# Side-chain swaps in an antibody against a Paenibacillus regulator

The target, a putative transcriptional regulator from Paenibacillus: MIKIKIAEMLGKHKMSRKDLAEATGIRQATVGLLYNEEIKRIEVEWLDKICKVFNCSLTDIIDYYPDDMITEESSYVLQNNKLEEQPHLKRIIRTNE

The starting antibody Fv: VH: QVQLVQSGAEVKKPGSSVKVSCKASGYTFTDHSLNWVRQAPGQGLEYLGIILPNFGYTNYNEKFKGRVTITADKSTSTAYMELSSLRSEDTAVYYCARSDNLDDDGDHSIAVWGQGTMVTVSS VL: DVVMTQSPLSLPVTLGQPASISCRSSQSLLSDHGTSHLYWFQQRPGQSPRRLIYQASNRDSGVPDRFSGSGSGTDFTLKISRVEAEDVGVYYCMQNNQMPYTFGQGTKLEIK

Modelled complex:
Amino acid sequence: MIKIKIAEMLGKHKMSRKDLAEATGIRQATVGLLYNEEIKRIEVEWLDKICKVFNCSLTDIIDYYPDDMITEESSYVLQNNKLEEQPHLKRIIRTNE
Amino acid sequence: QVQLVQSGAEVKKPGSSVKVSCKASGYTFTDHSLNWVRQAPGQGLEYLGIILPNFGYTNYNEKFKGRVTITADKSTSTAYMELSSLRSEDTAVYYCARSDNLDDDGDHSIAVWGQGTMVTVSS
Amino acid sequence: DVVMTQSPLSLPVTLGQPASISCRSSQSLLSDHGTSHLYWFQQRPGQSPRRLIYQASNRDSGVPDRFSGSGSGTDFTLKISRVEAEDVGVYYCMQNNQMPYTFGQGTKLEIK
């Protein structure tokens, strides 16, 4: 599944959704869909602009977690041979439907 | 108490540059974005761009890309707008304008305006 | 760019009568939480603009209650219930949903 991490990056940088829209030039409503993890289509140009604003790598704003790394009973993901809790992953599952 | 005080009127020749200052007071300078807007004589309002002083990010109206530069000096709470390669159609009043915070979701919009700076470009 | 179209561009009004100004955007101005990114400014002769209305319908502090804003999405209206002499000036709508921010052409309000 694909995880969009815009909400946590905004929190880390103490930046509002409006601030990101102003800095990147992306429509505020589009930034809102990214924030709410409800976006269905992403332009490559947006990813470039957002990474430049946060001065981060792509996996800091969007990442992939294979489904076999997620248990049915929890929001845990196997990373670096450890299970790490990812409570927000449940929101990702709805992206393509 | 919020004030934006701009530099004085300027007369410039075509092809030169102008740099307008906007000194902010009465608030924490880095908590609010600053916008630049111009108005040609007898005409409407035209947006130039924005600076987010806390982050140092700018975004410009594409119409002016390559000619407009917006900067800020946090130590003096002053923003600057520089317009290069001046033409007669750049004759206008130039405003700086501060956004305010409107709601808990971080929405904001232009609220407080400077007094304006007349820039006249004539040969 | 989002095009903001105001109507009328010239508005002569008798003192004490209502006035209405329309603003239409070329794209929806709805935010991700249901507010509209539409703002109204008043510019009195010789003055800097002053914000009257934020997020389509909220009056700024100190703005008389004879001013009201309505609309959502693409179609917006500023109303003055009873025009006073001090209301003379130019009124602009503005969107800040997408950079660059854009203004309507302006509506010049005059007392006839």
């Amino acid at each position: 599944m694909i995880k969009i991490k815009i909400a946590e990056m905004l929190g880390k940088h103490k930046m509002s959704r409006k601030d990101l829209a102003e800095a990147t030039g992306i429509r505020q409503a589009t930034v809102g869909l990214l924030y709410n993890e409800e976006i269905k289509r992403i332009e490559v140009e947006w990813l470039d602009k957002i990474c430049k604003v946060f001065n981060c790598s792509l996996t800091d704003i969007i990442d992939y977690y294979p489904d076999d790394m997620i248990t049915e009973e929890s929001s845990y993901v196997l990373q670096n041979n450890k299970l790490e809790e990812q409570p927000h992953l449940k929101r990702i599952i709805r992206t393509n439907e | 108490q919020v004030q934006l005080v701009q530099s004085g009127a300027e007369v410039k020749k075509p092809g030169s540059s102008v740099k307008v200052s906007c000194k902010a007071s009465g608030y924490t300078f880095t908590d609010h974005s600053l916008n630049w807007v111009r108005q040609a004589p007898g005409q409407g309002l035209e947006y130039l761009g924005i600076i987010l002083p806390n982050f140092g990010y700018t975004n410009y109206n594409e119409k002016f890309k390559g000619r407009v530069t917006i900067t800020a000096d946090k130590s003096t709470s002053t923003a600057y707008m520089e317009l290069s390669s001046l033409r007669s159609e750049d004759t206008a009043v130039y405003y700086c304008a501060r956004s305010d915070n409107l709601d808990d979701d971080g929405d904001h919009s232009i609220a407080v305006w400077g007094q304006g700076t007349m820039v006249t470009v004539s040969s | 760019d989002v095009v903001m179209t105001q109507s009328p561009l010239s508005l002569p009004v008798t003192l004490g009568q209502p006035a209405s100004i329309s603003c239409r955007s070329s794209q929806s101005l709805l935010s991700d939480h249901g507010t509209s990114h539409l703002y109204w400014f008043q510019q009195r002769p010789g003055q800097s603009p002053r914000r009257l209305i934020y997020q389509a319908s909220n009056r700024d502090s100190g703005v008389p209650d004879r001013f009201s804003g309505s609309g959502s999405g693409t179609d917006f209206t500023l109303k003055i219930s009873r025009v006073e002499a001090e209301d003379v000036g130019v009124y602009y709508c503005m969107q800040n949903n997408q950079m660059p921010y854009t203004f309507g052409q302006g509506t010049k309000l005059e007392i006839k």

The site covered helices and loops from H13 to E38, together with V53. It mixed positive charges (R17, K18, R27), negative charges (D19, E22, E38) and nonpolar side chains (M15, A23, V53). Heavy CDR-H2 lay against the nonpolar group, light CDR-L1 reached Q28 and G32, and the two CDR3 loops met around K18 and E22.

Antibody residues are marked heavy or light and numbered sequentially along each chain; unmarked residues belong to the target. Every structure and binding outcome described here was computed rather than measured.

## 1. Heavy H108Y + light S31D

The heavy H108Y + light S31D mutant was predicted to bind as well as the starting design, which was retained. In CDR-H3, tyrosine gave up histidine's packing and hydrogen bond with E22 but gained a backbone hydrogen bond to K18. The light-chain aspartate only grazed A29. Gains and losses may have balanced.

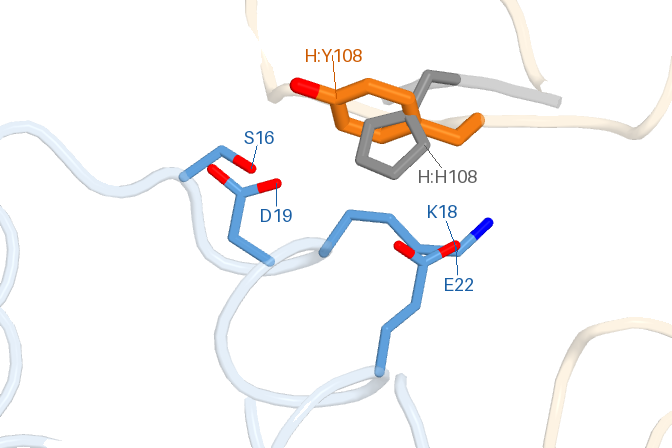
Heavy H108Y beside K18 and E22, with the old side chain gray, the new one orange and target residues blue. Only one of the repeated predictions is pictured each time, with dashes for its possible hydrogen bonds; the text follows the consensus of the predictions, so the two can differ.

## 2. Heavy H108Y + light N96Q

The heavy H108Y + light N96Q mutant was expected to bind much like the best design so far. Tyrosine packed against K18, E22 and Q28 without hydrogen bonding to E22, while glutamine in CDR-L3 traded asparagine's bonds to K18 for a backbone bond to Q28. Neither swap was kept.

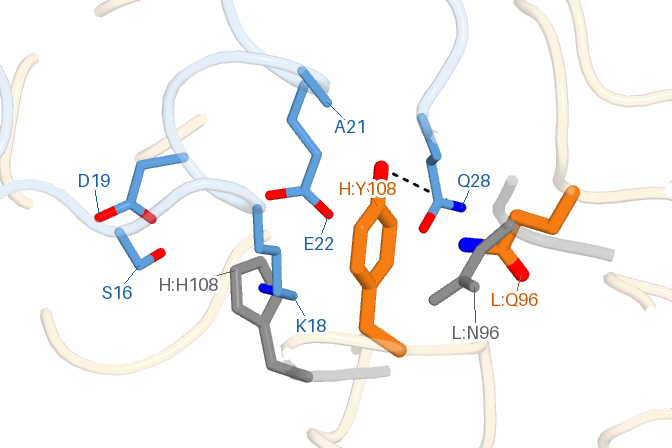
Heavy H108Y + light N96Q near K18, E22 and Q28.

## 3. Heavy S33Y

With heavy S33Y in place, the antibody underperformed the best design so far in the prediction. This CDR-H1 serine had only brushed E22. The mutant could not be placed reliably on the target, so crowding by the larger ring remained only a possible explanation.

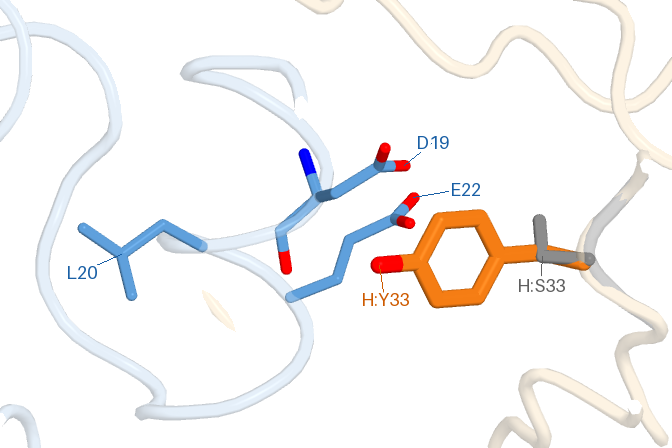
Heavy S33Y laid onto the earlier design's pose, near D19, L20 and E22.

## 4. Heavy Y57R

Judged against the best design so far, heavy Y57R left predicted binding about the same and was not kept. Like tyrosine, arginine in CDR-H2 rested against A23 and V53 and hydrogen bonded to the backbone of K52 and V53. Its hydrocarbon stem and polar tip apparently covered both roles.

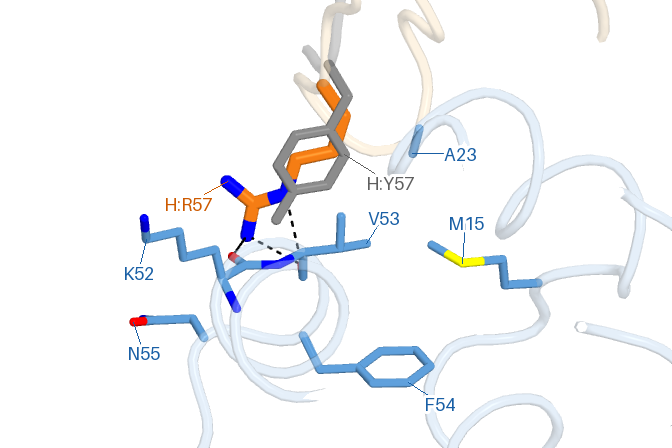
Heavy Y57R beside A23, K52 and V53.

## 5. Heavy G106N

The heavy G106N mutant was predicted to bind as well as the best design so far, and was set aside. Glycine in CDR-H3 had made a backbone hydrogen bond to S16. Asparagine packed against S16 instead, perhaps offsetting losses that included the salt bridge from heavy D105 to R17.

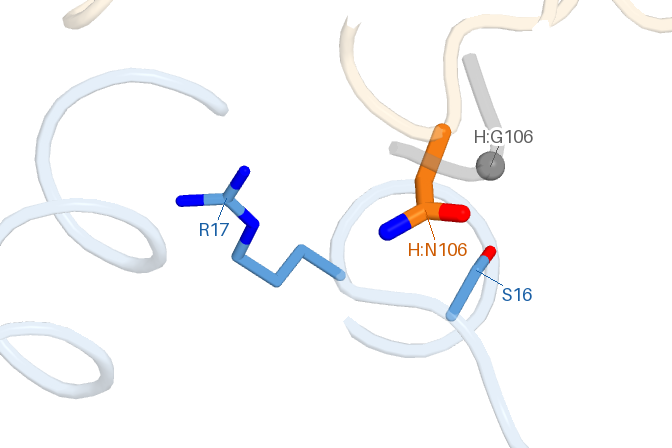
Heavy G106N beside S16 and R17.

## 6. Heavy G106Y

The heavy G106Y mutant was expected to bind much as the best design so far did. Tyrosine lost the S16 bond and merely skimmed R17, K18 and Q28, while heavy D105 gained a backbone bond with K18. The position seemed to tolerate bulk without benefiting, and glycine stayed.

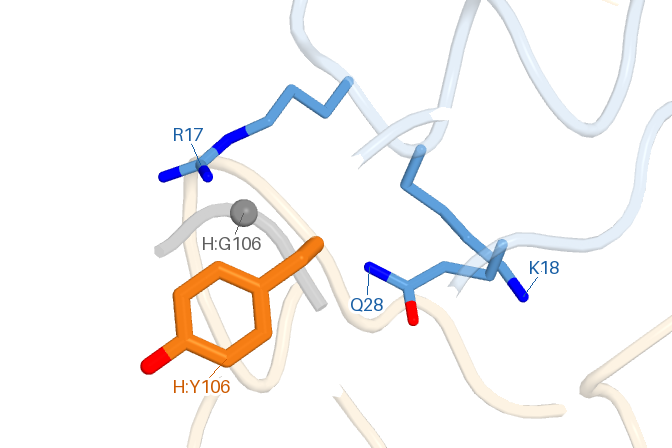
Heavy G106Y near R17, K18 and Q28, with the old binder laid onto the new pose.

## 7. Light S31D

With light S31D alone, the antibody was predicted to outperform the best design so far, and the swap was carried forward. Aspartate packed against Q28, which serine had hardly reached. Nearby in CDR-L1, light D32 shifted its hydrogen bond from Q28 to N36, and light H33 gained one to R17, although heavy D105 lost its salt bridge. A better-seated loop may explain the gain, which heavy H108Y had apparently masked in the first mutant.

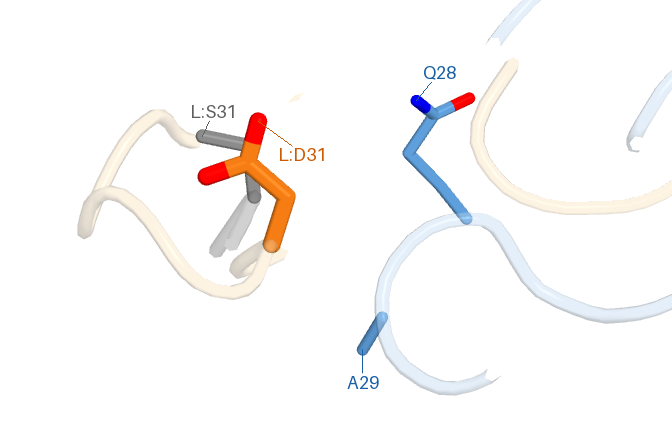
Light S31D beside Q28 and A29.

## 8. Light S28D + light N96R

Judged against the best design so far, light S28D + light N96R diminished predicted binding. Aspartate added a salt bridge to R27, and arginine added one to E22. However, arginine also replaced a hydrogen bond to K18 with a nearby positive charge, and light H37 lost its K18 bond. Repulsion was a plausible cause, though neither swap was tried alone.

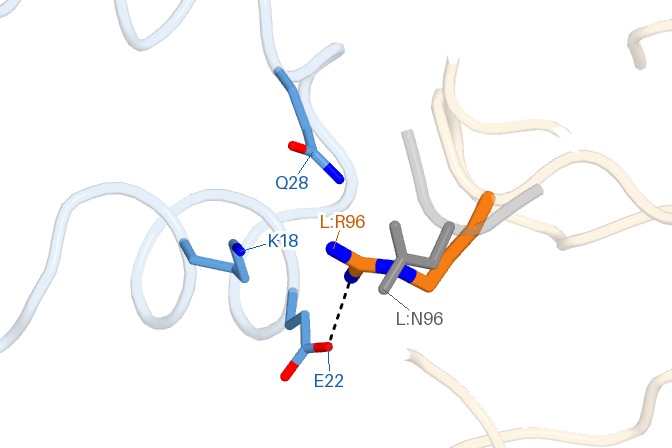
Light N96R among K18, E22 and Q28.

## 9. Heavy F55V + light H33Y

The heavy F55V + light H33Y mutant was predicted to bind less tightly than the best design so far. Phenylalanine in CDR-H2 had covered K14, M15 and D19, whereas valine reached only M15. The light-chain tyrosine preserved the hydrogen bond to R17 and added packing. The smaller heavy-chain residue therefore seemed the likelier cause, although the pairing left this uncertain.

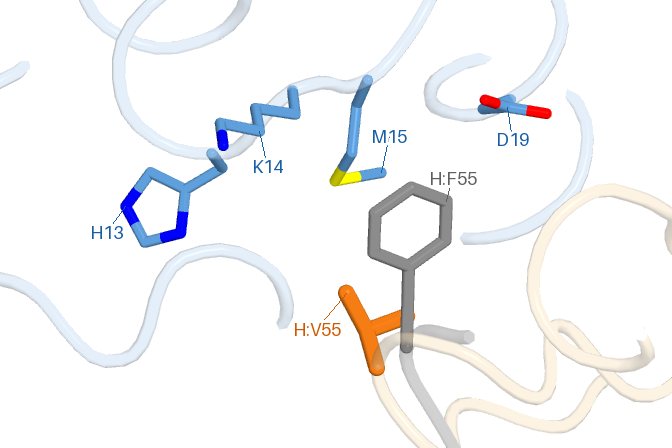
Heavy F55V beside K14, M15 and D19.

## 10. Light Y101F

The light Y101F mutant was expected to bind less avidly than the best design so far. The CDR-L3 ring still lay against E22, but without its hydroxyl it could not hydrogen bond to the carboxylate. This suggested that the bond contributed something packing alone could not supply.

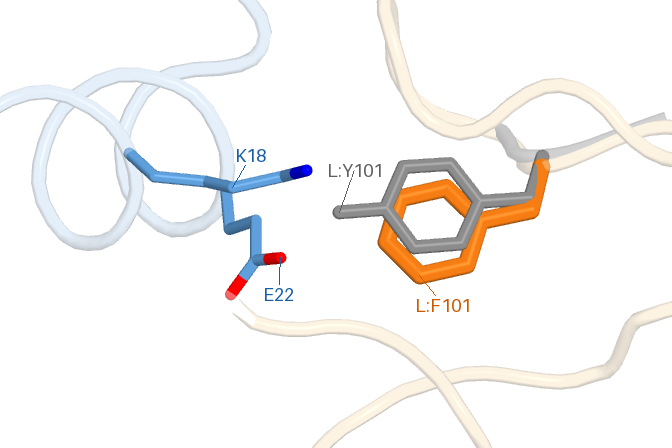
Light Y101F beside K18 and E22.

## 11. Heavy D107Q

With heavy D107Q in place, the modelled antibody fell behind the best design so far. Neutral glutamine in CDR-H3 exchanged the salt bridge with K18 for a hydrogen bond to Q28, and light H37 also lost its bond to K18. The lysine appeared to need its negative partner.

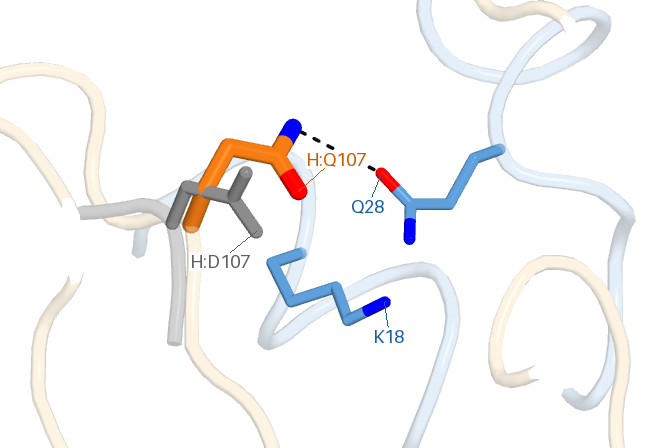
Heavy D107Q beside K18 and Q28.

## 12. Heavy F55S

Compared with the best design so far, heavy F55S weakened computed binding. Serine made no lasting contact with the target, giving up the ring's packing against K14, M15 and D19. This single swap supported the inference from heavy F55V that the patch needed a large side chain.

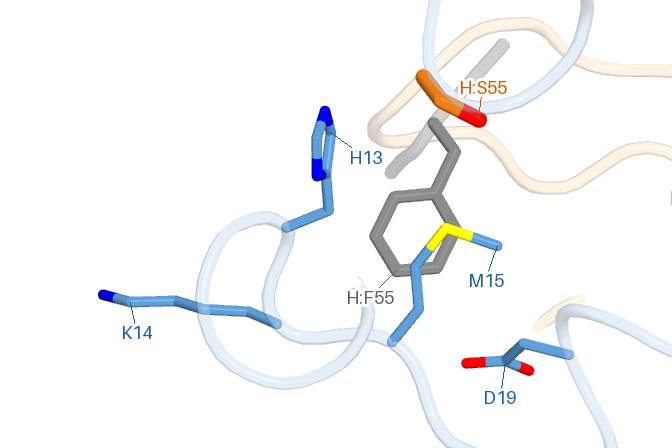
Heavy F55S near K14, M15 and D19.

## 13. Heavy S33N

The heavy S33N mutant was predicted to bind more tightly than the best design so far, and the swap joined light S31D. Where serine had scarcely met E22, asparagine hydrogen bonded to both D19 and E22. Its amide seemed long enough to reach the acids without the bulk of the earlier tyrosine.

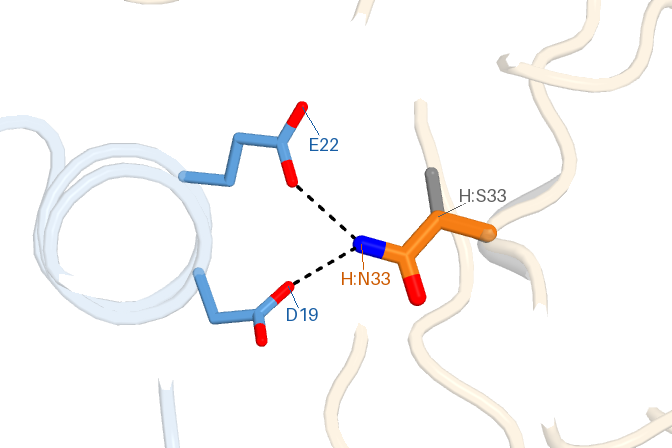
Heavy S33N beside D19 and E22.

## 14. Light N96D

The light N96D mutant was expected to bind about as well as the best design so far, and was not kept. Aspartate replaced asparagine's hydrogen bonds to K18 with a salt bridge, while light H37 lost its K18 bond. With heavy D107 already paired to that lysine, another acid may have added little.

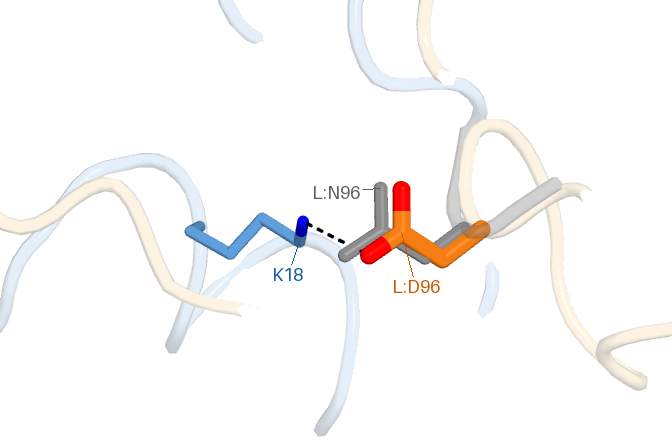
Light N96D beside K18.

## 15. Heavy Y57L + light D32H

With heavy Y57L + light D32H, the antibody was predicted to outperform the best design so far, and both swaps were kept. Leucine lost tyrosine's hydrogen bond to the V53 backbone and only grazed M15, A23 and V53. Histidine in CDR-L1 gave up the R17 salt bridge, retained contact with G32 and N36, and added packing against L33 and a hydrogen bond to E38. The contacts pointed toward histidine, but the gain could be credited only to the pair.

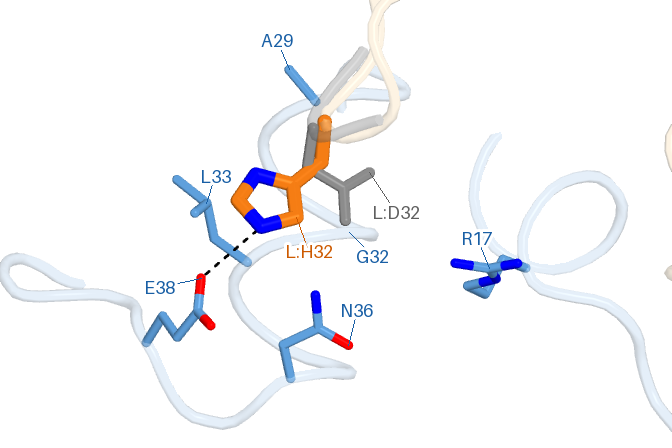
Light D32H among R17, G32, L33, N36 and E38.

## 16. Light Y101R

Judged against the best design so far, light Y101R greatly diminished predicted binding. Arginine formed a salt bridge with E22 but gave up the ring's packing and brought positive charge close to K18. Heavy D107 also lost its bridge to K18, and light H33 its bond to R17. The new ion pair apparently fell far short of repaying this disruption.

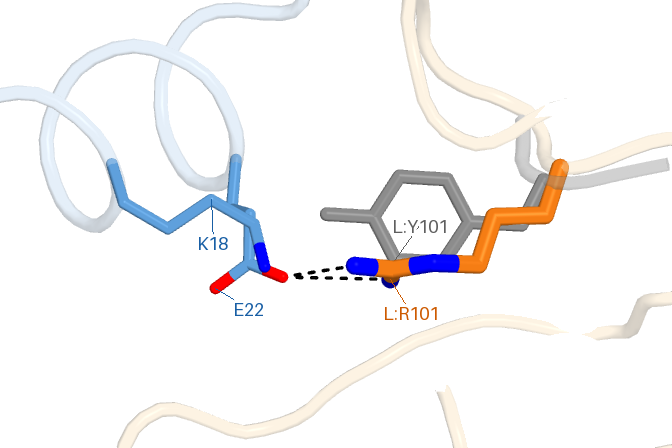
Light Y101R beside K18 and E22.

## What the target wants from a binder

The best design overall carried heavy S33N + heavy Y57L + light S31D + light D32H. It was predicted to bind far better than the start, and its interface was modelled with confidence.

Its sequence: VH: QVQLVQSGAEVKKPGSSVKVSCKASGYTFTDHNLNWVRQAPGQGLEYLGIILPNFGLTNYNEKFKGRVTITADKSTSTAYMELSSLRSEDTAVYYCARSDNLDDDGDHSIAVWGQGTMVTVSS VL: DVVMTQSPLSLPVTLGQPASISCRSSQSLLDHHGTSHLYWFQQRPGQSPRRLIYQASNRDSGVPDRFSGSGSGTDFTLKISRVEAEDVGVYYCMQNNQMPYTFGQGTKLEIK

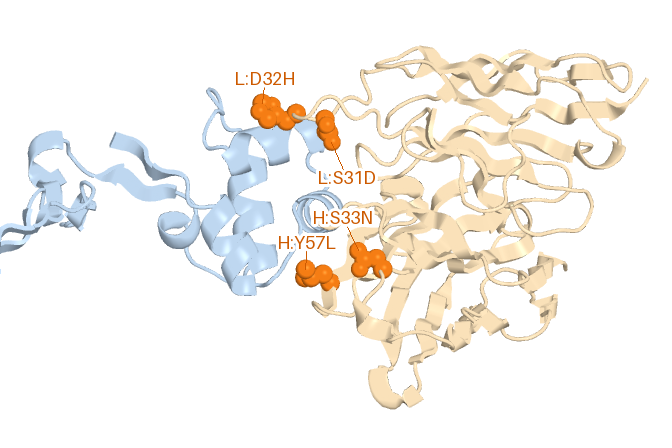
The whole final complex, with the target pale blue, the antibody pale orange and side chains that differ from the start as orange spheres.

The predictions favored an interface centered on K18 and E22. For K18, this meant an acid at heavy 107, with asparagine or aspartate at light 96. For E22, it meant neutral hydrogen bond donors: tyrosine at light 101 and a compact amide at heavy 33, which also reached D19. On the flanks, they favored a large aromatic side chain at heavy 55, aspartate at light 31 against Q28, and histidine at light 32 when paired with leucine at heavy 57. Heavy 57 and heavy 106 tolerated varied side chains.

The predictions argued against shrinking heavy F55, neutralizing heavy D107, removing the hydroxyl of light Y101 or placing a bulky ring at heavy 33. They also disfavored arginine at light 101, and probably at light 96, where a positive charge that reached E22 also came close to K18.